# Nanobody design against a DUF433 domain-containing protein

Target, a DUF433 domain-containing protein: MKIQVKHPYITVKQGICGGRPVVKGTRIPVWAIIGYYKKLNYPIEEILKQLPELSPAQIYDAFSFYYDHQKEIEEEIELNSDEGHWKKQPLRDEN

Starting nanobody, numbered sequentially along the chain: QVQLQESGGGLVQAGGSLRLSCAASAAPISTLSMGWYRQAPGKERAAAAAASTPGGSYAADSVKGRFTISRDNAKNTVYLQMNSLKPEDTAVYYCAALDRRGFFRLYWGQGTQVTVSS

Every structure and binding outcome described here was predicted by computation rather than measured.

## 1. Leu106Ile

The CDR3 substitution Leu106Ile was predicted to be very damaging. Leu106 had rested against target Lys39 and Leu40 while its backbone hydrogen-bonded to the backbone of Asn80 and Asp82. Isoleucine branches closer to the main chain, which may have disturbed this pairing, but the variant had no reliable placement to inspect.

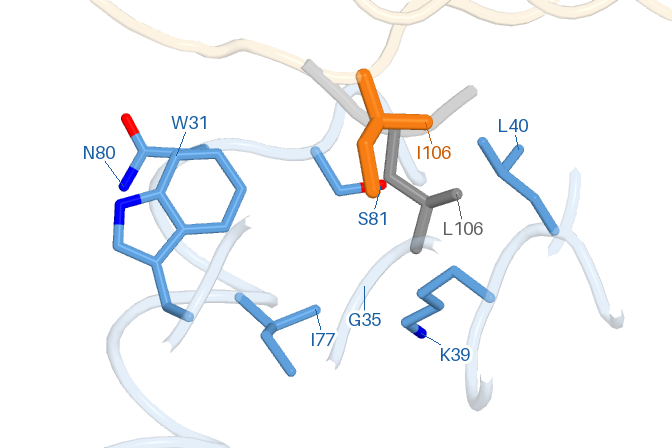
Leu106Ile near target Lys39, Leu40 and Asn80, with the old side chain gray, the new one orange and target residues blue. Each close-up shows one of several predicted models, with close polar atoms joined by dashes; the text follows the consensus of the predictions, so the two can differ.

## 2. Arg100Thr and Phe104Tyr

Arg100Thr with Phe104Tyr, both in CDR3, scored far below the starting design. Arg100 had hydrogen-bonded to the target's Gln50 backbone and formed a salt bridge with Glu53, while Phe104 lay against Ile28, Pro29, Trp31, Ala32 and Leu51. Lost charge or a hydroxyl in that nonpolar patch could explain why no convincing complex emerged.

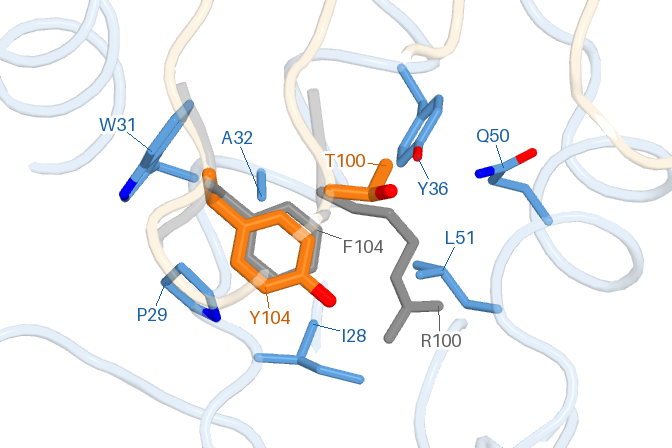
Arg100Thr and Phe104Tyr near target Ile28, Trp31, Gln50 and Leu51.

## 3. Phe103Leu and Arg105Lys

Combining Phe103Leu and Arg105Lys in CDR3 gave a poorer predicted binder. Phe103 had made no consistent contact, and Arg105 had leaned on target Asn80. The variant's position was uncertain, and neither substitution could be blamed individually.

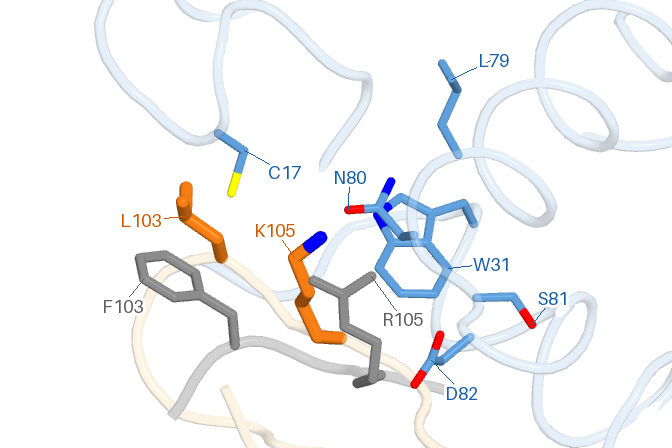
Phe103Leu and Arg105Lys near target Cys17, Trp31 and Asn80.

## 4. Gly55Glu

Gly55Glu in CDR2 was predicted to be advantageous, and the variant became the current lead. Neither residue touched the target consistently, so local contacts did not explain the gain. Elsewhere, binder Ala48 met target Asn41 and binder Arg105 bonded to the Leu79 backbone, while binder Trp108 lost its backbone bond to Asp82.

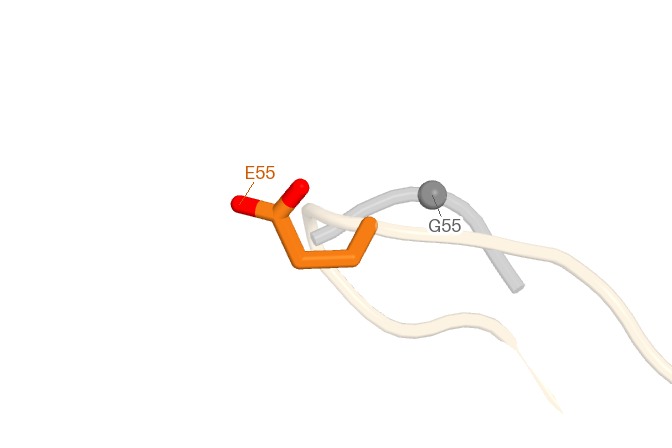
Gly55Glu, with no target residue near enough to be drawn.

## 5. Ser33Pro and Tyr58Thr

Ser33Pro in CDR1 and Tyr58Thr in CDR2 were together predicted to weaken binding greatly. Ser33 had sat against target Tyr36 and Tyr42 and hydrogen-bonded to Gln50, and Tyr58 had covered Pro43 and Glu46. Losing either the serine hydroxyl or the aromatic ring might have left the variant without a dependable binding mode.

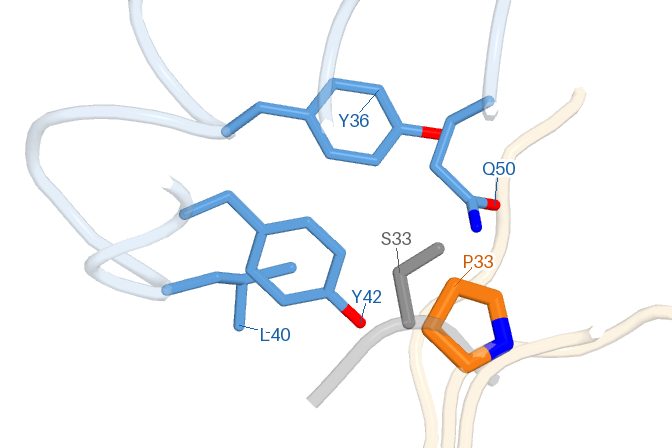
Ser33Pro near target Tyr36, Tyr42 and Gln50.

## 6. Arg105Gln

With Arg105Gln in CDR3, the design scored far below the current lead. Arg105 had packed against target Asn80 and hydrogen-bonded to the backbone of Leu79 and Ser81. Glutamine only grazed Trp31 and Asn80, suggesting that arginine's reach and multiple hydrogen-bond donors suited this stretch of backbone.

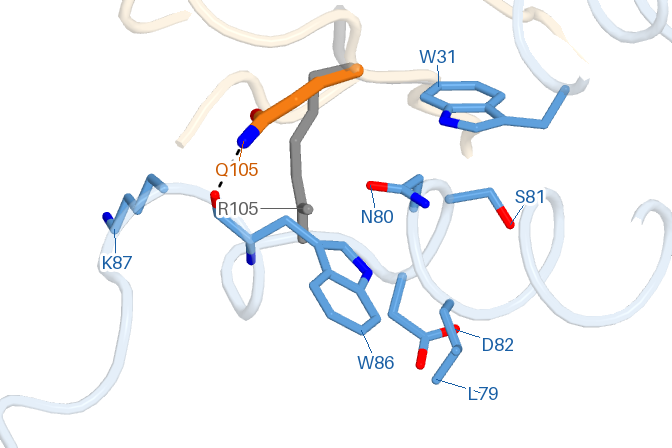
Arg105Gln near target Trp31, Leu79, Asn80 and Ser81.

## 7. Ser33Phe and Tyr107Lys

Ser33Phe in CDR1 plus Tyr107Lys in CDR3 was predicted to destabilize the complex severely. Phenylalanine could not reproduce the serine's hydrogen bond to target Gln50, and lysine removed a ring that had rested on target Asp82. No trustworthy arrangement emerged, despite the opposite charges of lysine and aspartate.

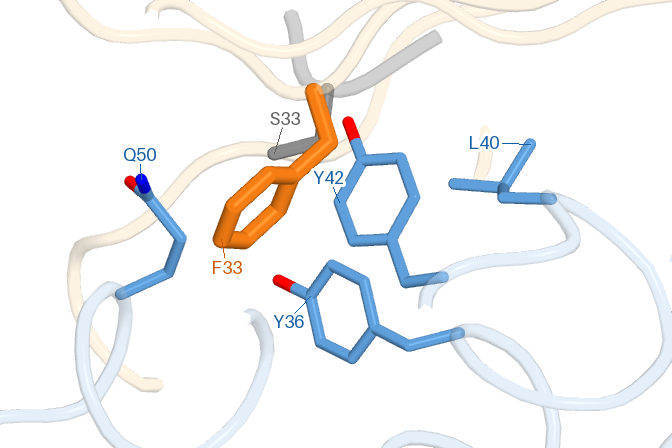
Ser33Phe near target Tyr36, Tyr42 and Gln50.

## 8. Ser33Leu

Ser33Leu alone made a much poorer predicted binder. Leucine still touched target Tyr36, Tyr42 and Gln50, but the hydrogen bond to Gln50 disappeared and the nanobody shifted. Binder Tyr37 gained bonds to the backbone of target Lys39 and Leu40, while binder Arg105 lost its bond to Leu79. Together with the proline and phenylalanine variants, this suggested that position 33 needed a small, polar side chain.

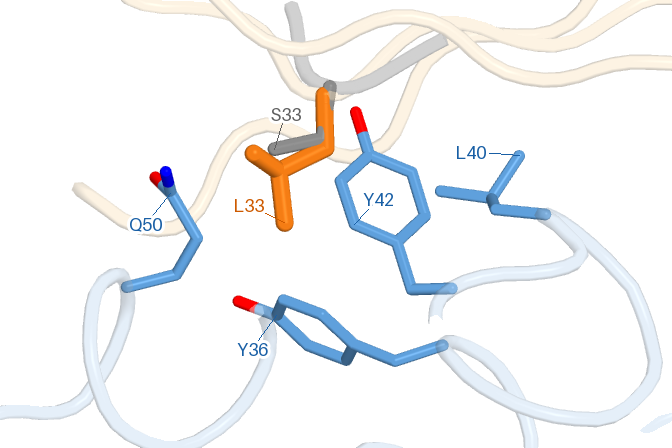
Ser33Leu near target Tyr36, Leu40, Tyr42 and Gln50.

## 9. Phe104Leu

Phe104Leu in CDR3 was predicted to be highly damaging. The phenyl ring had spanned target Ile28, Pro29, Trp31, Ala32 and Leu51, and without it the nanobody could not be placed with confidence. Hydrophobicity alone was apparently insufficient for this broad patch.

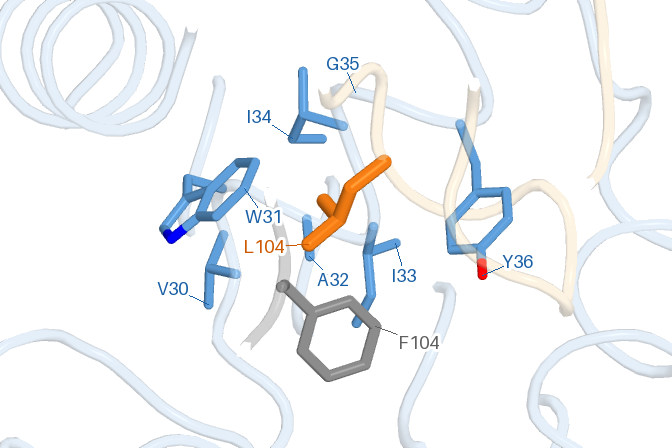
Phe104Leu laid onto the earlier design's pose, near target Trp31 and Ala32.

## 10. Leu106Phe

The Leu106Phe variant scored far below the current lead. Leu106 had touched target Lys39 and paired through its backbone with Asn80 and Asp82. A rigid ring may have been too bulky beside that pairing, although the modelled complex was too uncertain to show this.

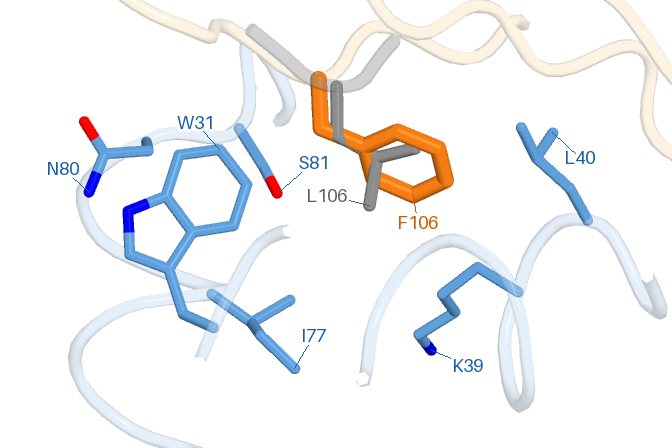
Leu106Phe near target Trp31, Lys39, Leu40 and Asn80.

## 11. Arg100Ser

Arg100Ser was predicted to weaken binding sharply. Arginine had reached the target's Gln50 backbone, Leu51 and the acidic Glu53, whereas the serine variant found no well-defined position. As with threonine, a short, neutral side chain probably could not replace those contacts.

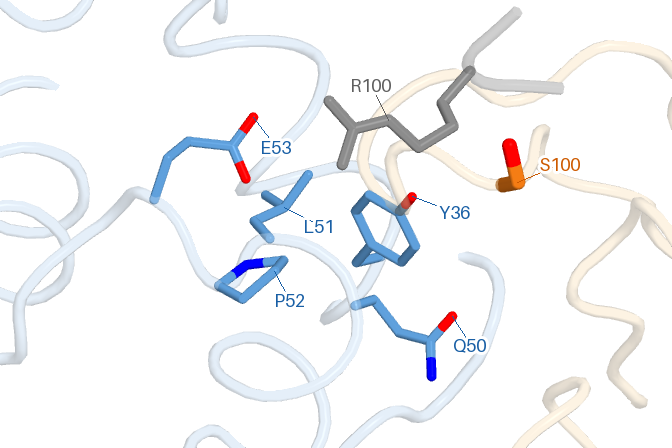
Arg100Ser laid onto the earlier design's pose, near target Gln50, Leu51 and Glu53.

## 12. Thr53Ser and Leu98Met

Thr53Ser in CDR2 and Leu98Met in CDR3 yielded a better predicted binder, which became the current lead. Binder position 53 exchanged packing on target Tyr42 for a hydrogen bond to Glu46. Leu98 had touched target Tyr36 and Leu40, whereas the longer, flexible methionine lay along helical Trp31, Ala32, Gly35 and Tyr36. Either substitution could have helped. Binder Leu106 also regained target Leu40, while binder Ser33 lost its packing on Tyr42 and Arg105 its bond to Leu79.

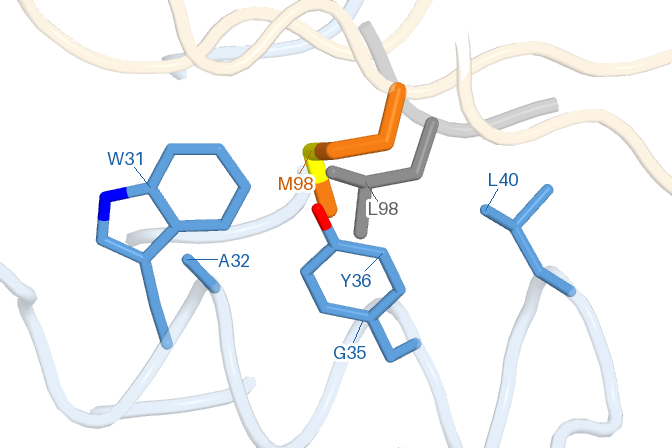
Leu98Met near target Trp31, Ala32, Gly35 and Tyr36.

## 13. Tyr58Arg

Tyr58Arg in CDR2 was predicted to destabilize the complex greatly. Tyrosine had packed against target Pro43 and Glu46 and hydrogen-bonded to the backbone of Asn41 and Tyr42. Arginine gave no credible binding mode, so a flat ring against the proline probably mattered more than a positive charge near the glutamate.

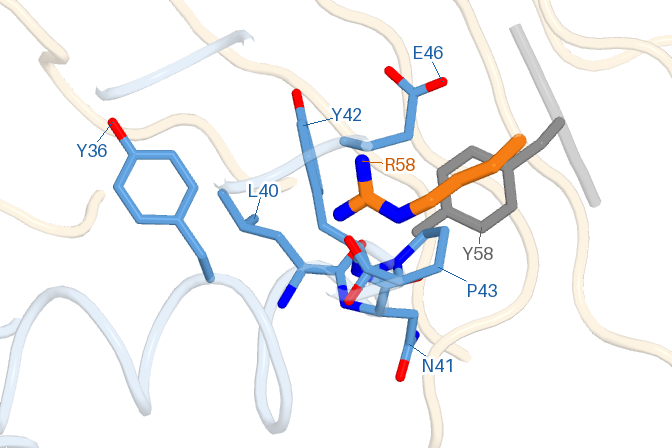
Tyr58Arg laid onto the earlier design's pose, near target Asn41, Tyr42, Pro43 and Glu46.

## 14. Ala51Ile and Phe104Leu

Pairing Ala51Ile in CDR2 with Phe104Leu scored far below the current lead. Ile51 kept alanine's contact with target Tyr42 and added Glu46, but Leu104 reached only Pro29, Trp31 and Ala32, losing Ile28 and Leu51. Binder Arg100 also lost its bonds to target Gln50 and Glu53. Since Phe104Leu had already fared badly alone, it was the likelier cause.

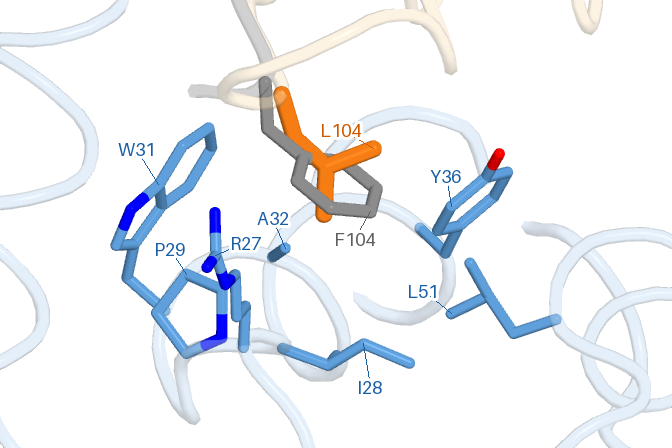
Phe104Leu near target Ile28, Pro29, Trp31, Ala32 and Leu51.

## 15. Ala50Ile and Leu106Ile

Ala50Ile in CDR2 with Leu106Ile was predicted to strengthen binding, and both were carried into the current lead. Ala50 had only brushed target Leu40, whereas Ile50 packed against Tyr42. Ile106 retained leucine's contacts, including the backbone pairing, and added target Trp31. Binder framework residues Tyr37 and Ala47 gained hydrogen bonds to target Leu40 and Asn41, although binder Ala51 and Ser52 lost contacts with Tyr42, and Met98 with Gly35.

Leu106Ile alone had been predicted to be very damaging in the starting design. Its effect therefore seemed to depend on Ile50 or on the substitutions adopted in between.

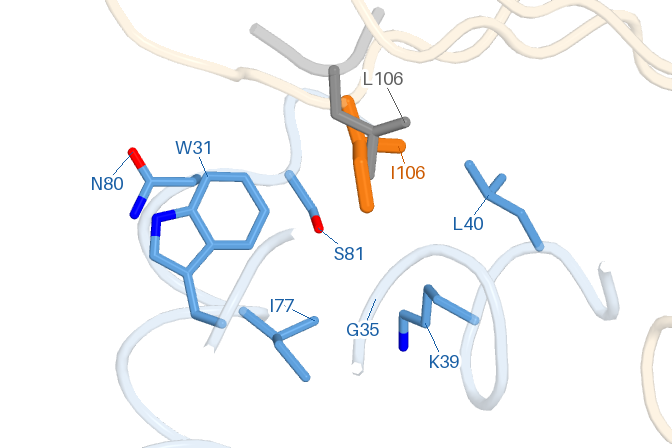
Leu106Ile near target Trp31, Lys39, Leu40 and Ser81.

## 16. Gly35Ala and Arg100Lys

Gly35Ala in CDR1 with Arg100Lys produced a far poorer predicted binder. Like glycine, Ala35 made only marginal contact, near target Leu40 and Tyr42. Lys100 merely skimmed target Tyr36 and Gln50, losing arginine's bond to the Gln50 backbone. The nanobody moved, separating its Ala47 from Asn41 and its Ile50 from Tyr42. Charge alone may not have sufficed at position 100, though the alanine could also have contributed.

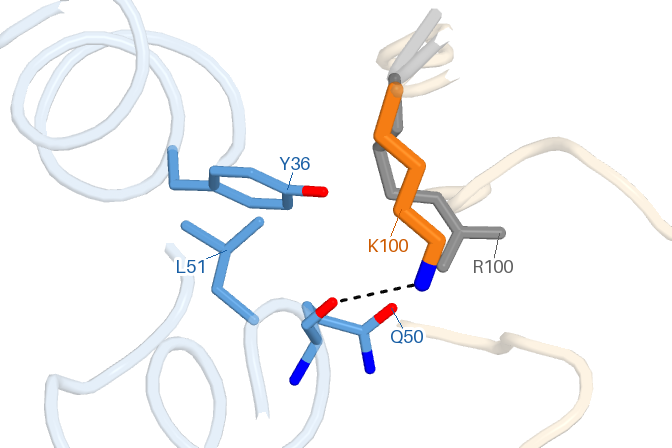
Arg100Lys near target Tyr36, Gln50 and Leu51.

## 17. Ile106Tyr

Ile106Tyr was predicted to be strongly damaging. Tyrosine preserved the backbone pairing and the contacts with target Lys39, Leu40 and Ser81, but lost Trp31. Binder Ala47 lost its hydrogen bond to target Asn41, and binder Trp108 its contact with Leu40. As with phenylalanine, an aromatic ring seemed to fit this site poorly.

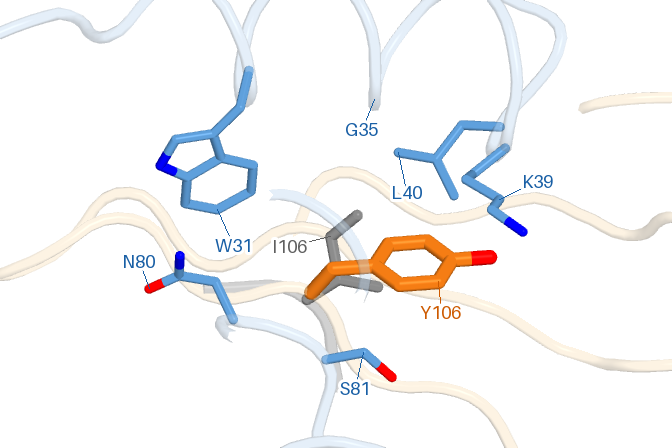
Ile106Tyr near target Trp31, Lys39, Leu40 and Ser81.

## 18. Phe104Met

The design carrying Phe104Met scored far below the current lead. Methionine kept target Ile28, Trp31 and Ala32 but missed Pro29 and Leu51. Binder Ala47, Arg100 and Trp108 also lost interactions with target Asn41, Gln50 and Leu40, respectively. Like leucine, methionine covered only part of the patch, suggesting that the full ring helped seat the nanobody.

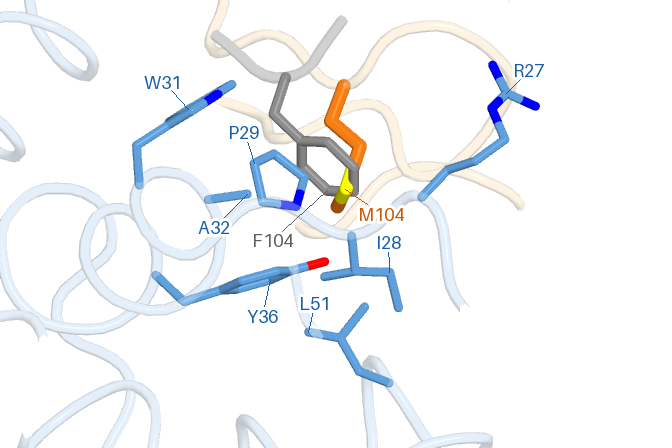
Phe104Met near target Ile28, Pro29, Trp31, Ala32 and Leu51.

## 19. Gly35Pro and Ser52Asp

Gly35Pro in CDR1 and Ser52Asp in CDR2 were predicted to weaken binding. Pro35 packed against target Tyr42, which glycine had only grazed, but neighboring binder Met34 lost its backbone bond to that tyrosine. Asp52 hydrogen-bonded to target Gln50 in place of serine's partner, Glu46. Backbone strain from proline or repulsion between the two acids could have been responsible.

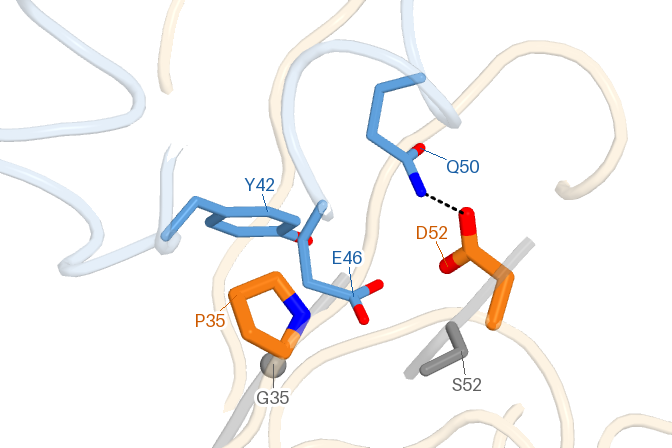
Gly35Pro and Ser52Asp near target Tyr42, Glu46 and Gln50.

## The resulting design and the target's preferences

The best design came from variant 15 and carried Ala50Ile, Thr53Ser, Gly55Glu, Leu98Met and Leu106Ile. It was a far better predicted binder than the starting nanobody, with a confidently modelled interface.

Final sequence: QVQLQESGGGLVQAGGSLRLSCAASAAPISTLSMGWYRQAPGKERAAAAIASSPEGSYAADSVKGRFTISRDNAKNTVYLQMNSLKPEDTAVYYCAAMDRRGFFRIYWGQGTQVTVSS

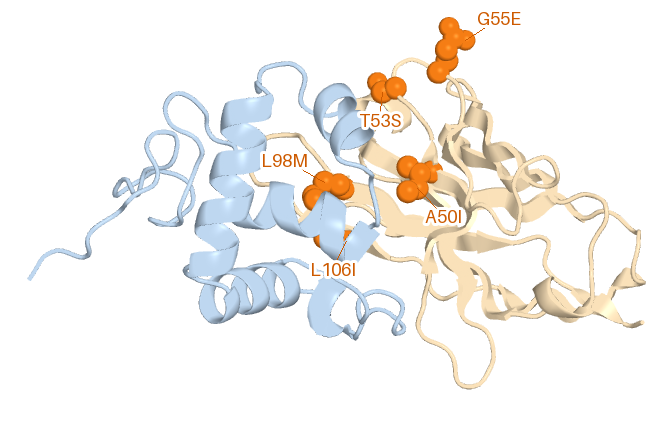
The final complex, with the target pale blue, the binder pale orange and side chains that differ from the start as orange spheres.

In CDR3, the predictions favored phenylalanine at 104, covering target Ile28, Pro29, Trp31, Ala32 and Leu51. They favored arginine at 100, reaching the target's Gln50 backbone, and at 105, beside Asn80. Position 106 suited an aliphatic side chain against target Lys39 and Leu40, with its backbone paired to Asn80 and Asp82, and the choice between leucine and isoleucine depended on context.

Around target Tyr42, the predictions favored a small hydrogen-bonding serine at binder position 33, a Met34 backbone bond to the tyrosine, and binder Tyr58 against target Pro43. Binder Ile50, Ser53 and Met98 appeared only in paired gains, while the benefit of Glu55 remained unexplained.

The predictions argued against bulky nonpolar residues at 33, aromatic rings at 106, nonaromatic replacements at 58 or 104, and shorter side chains at 100 or 105.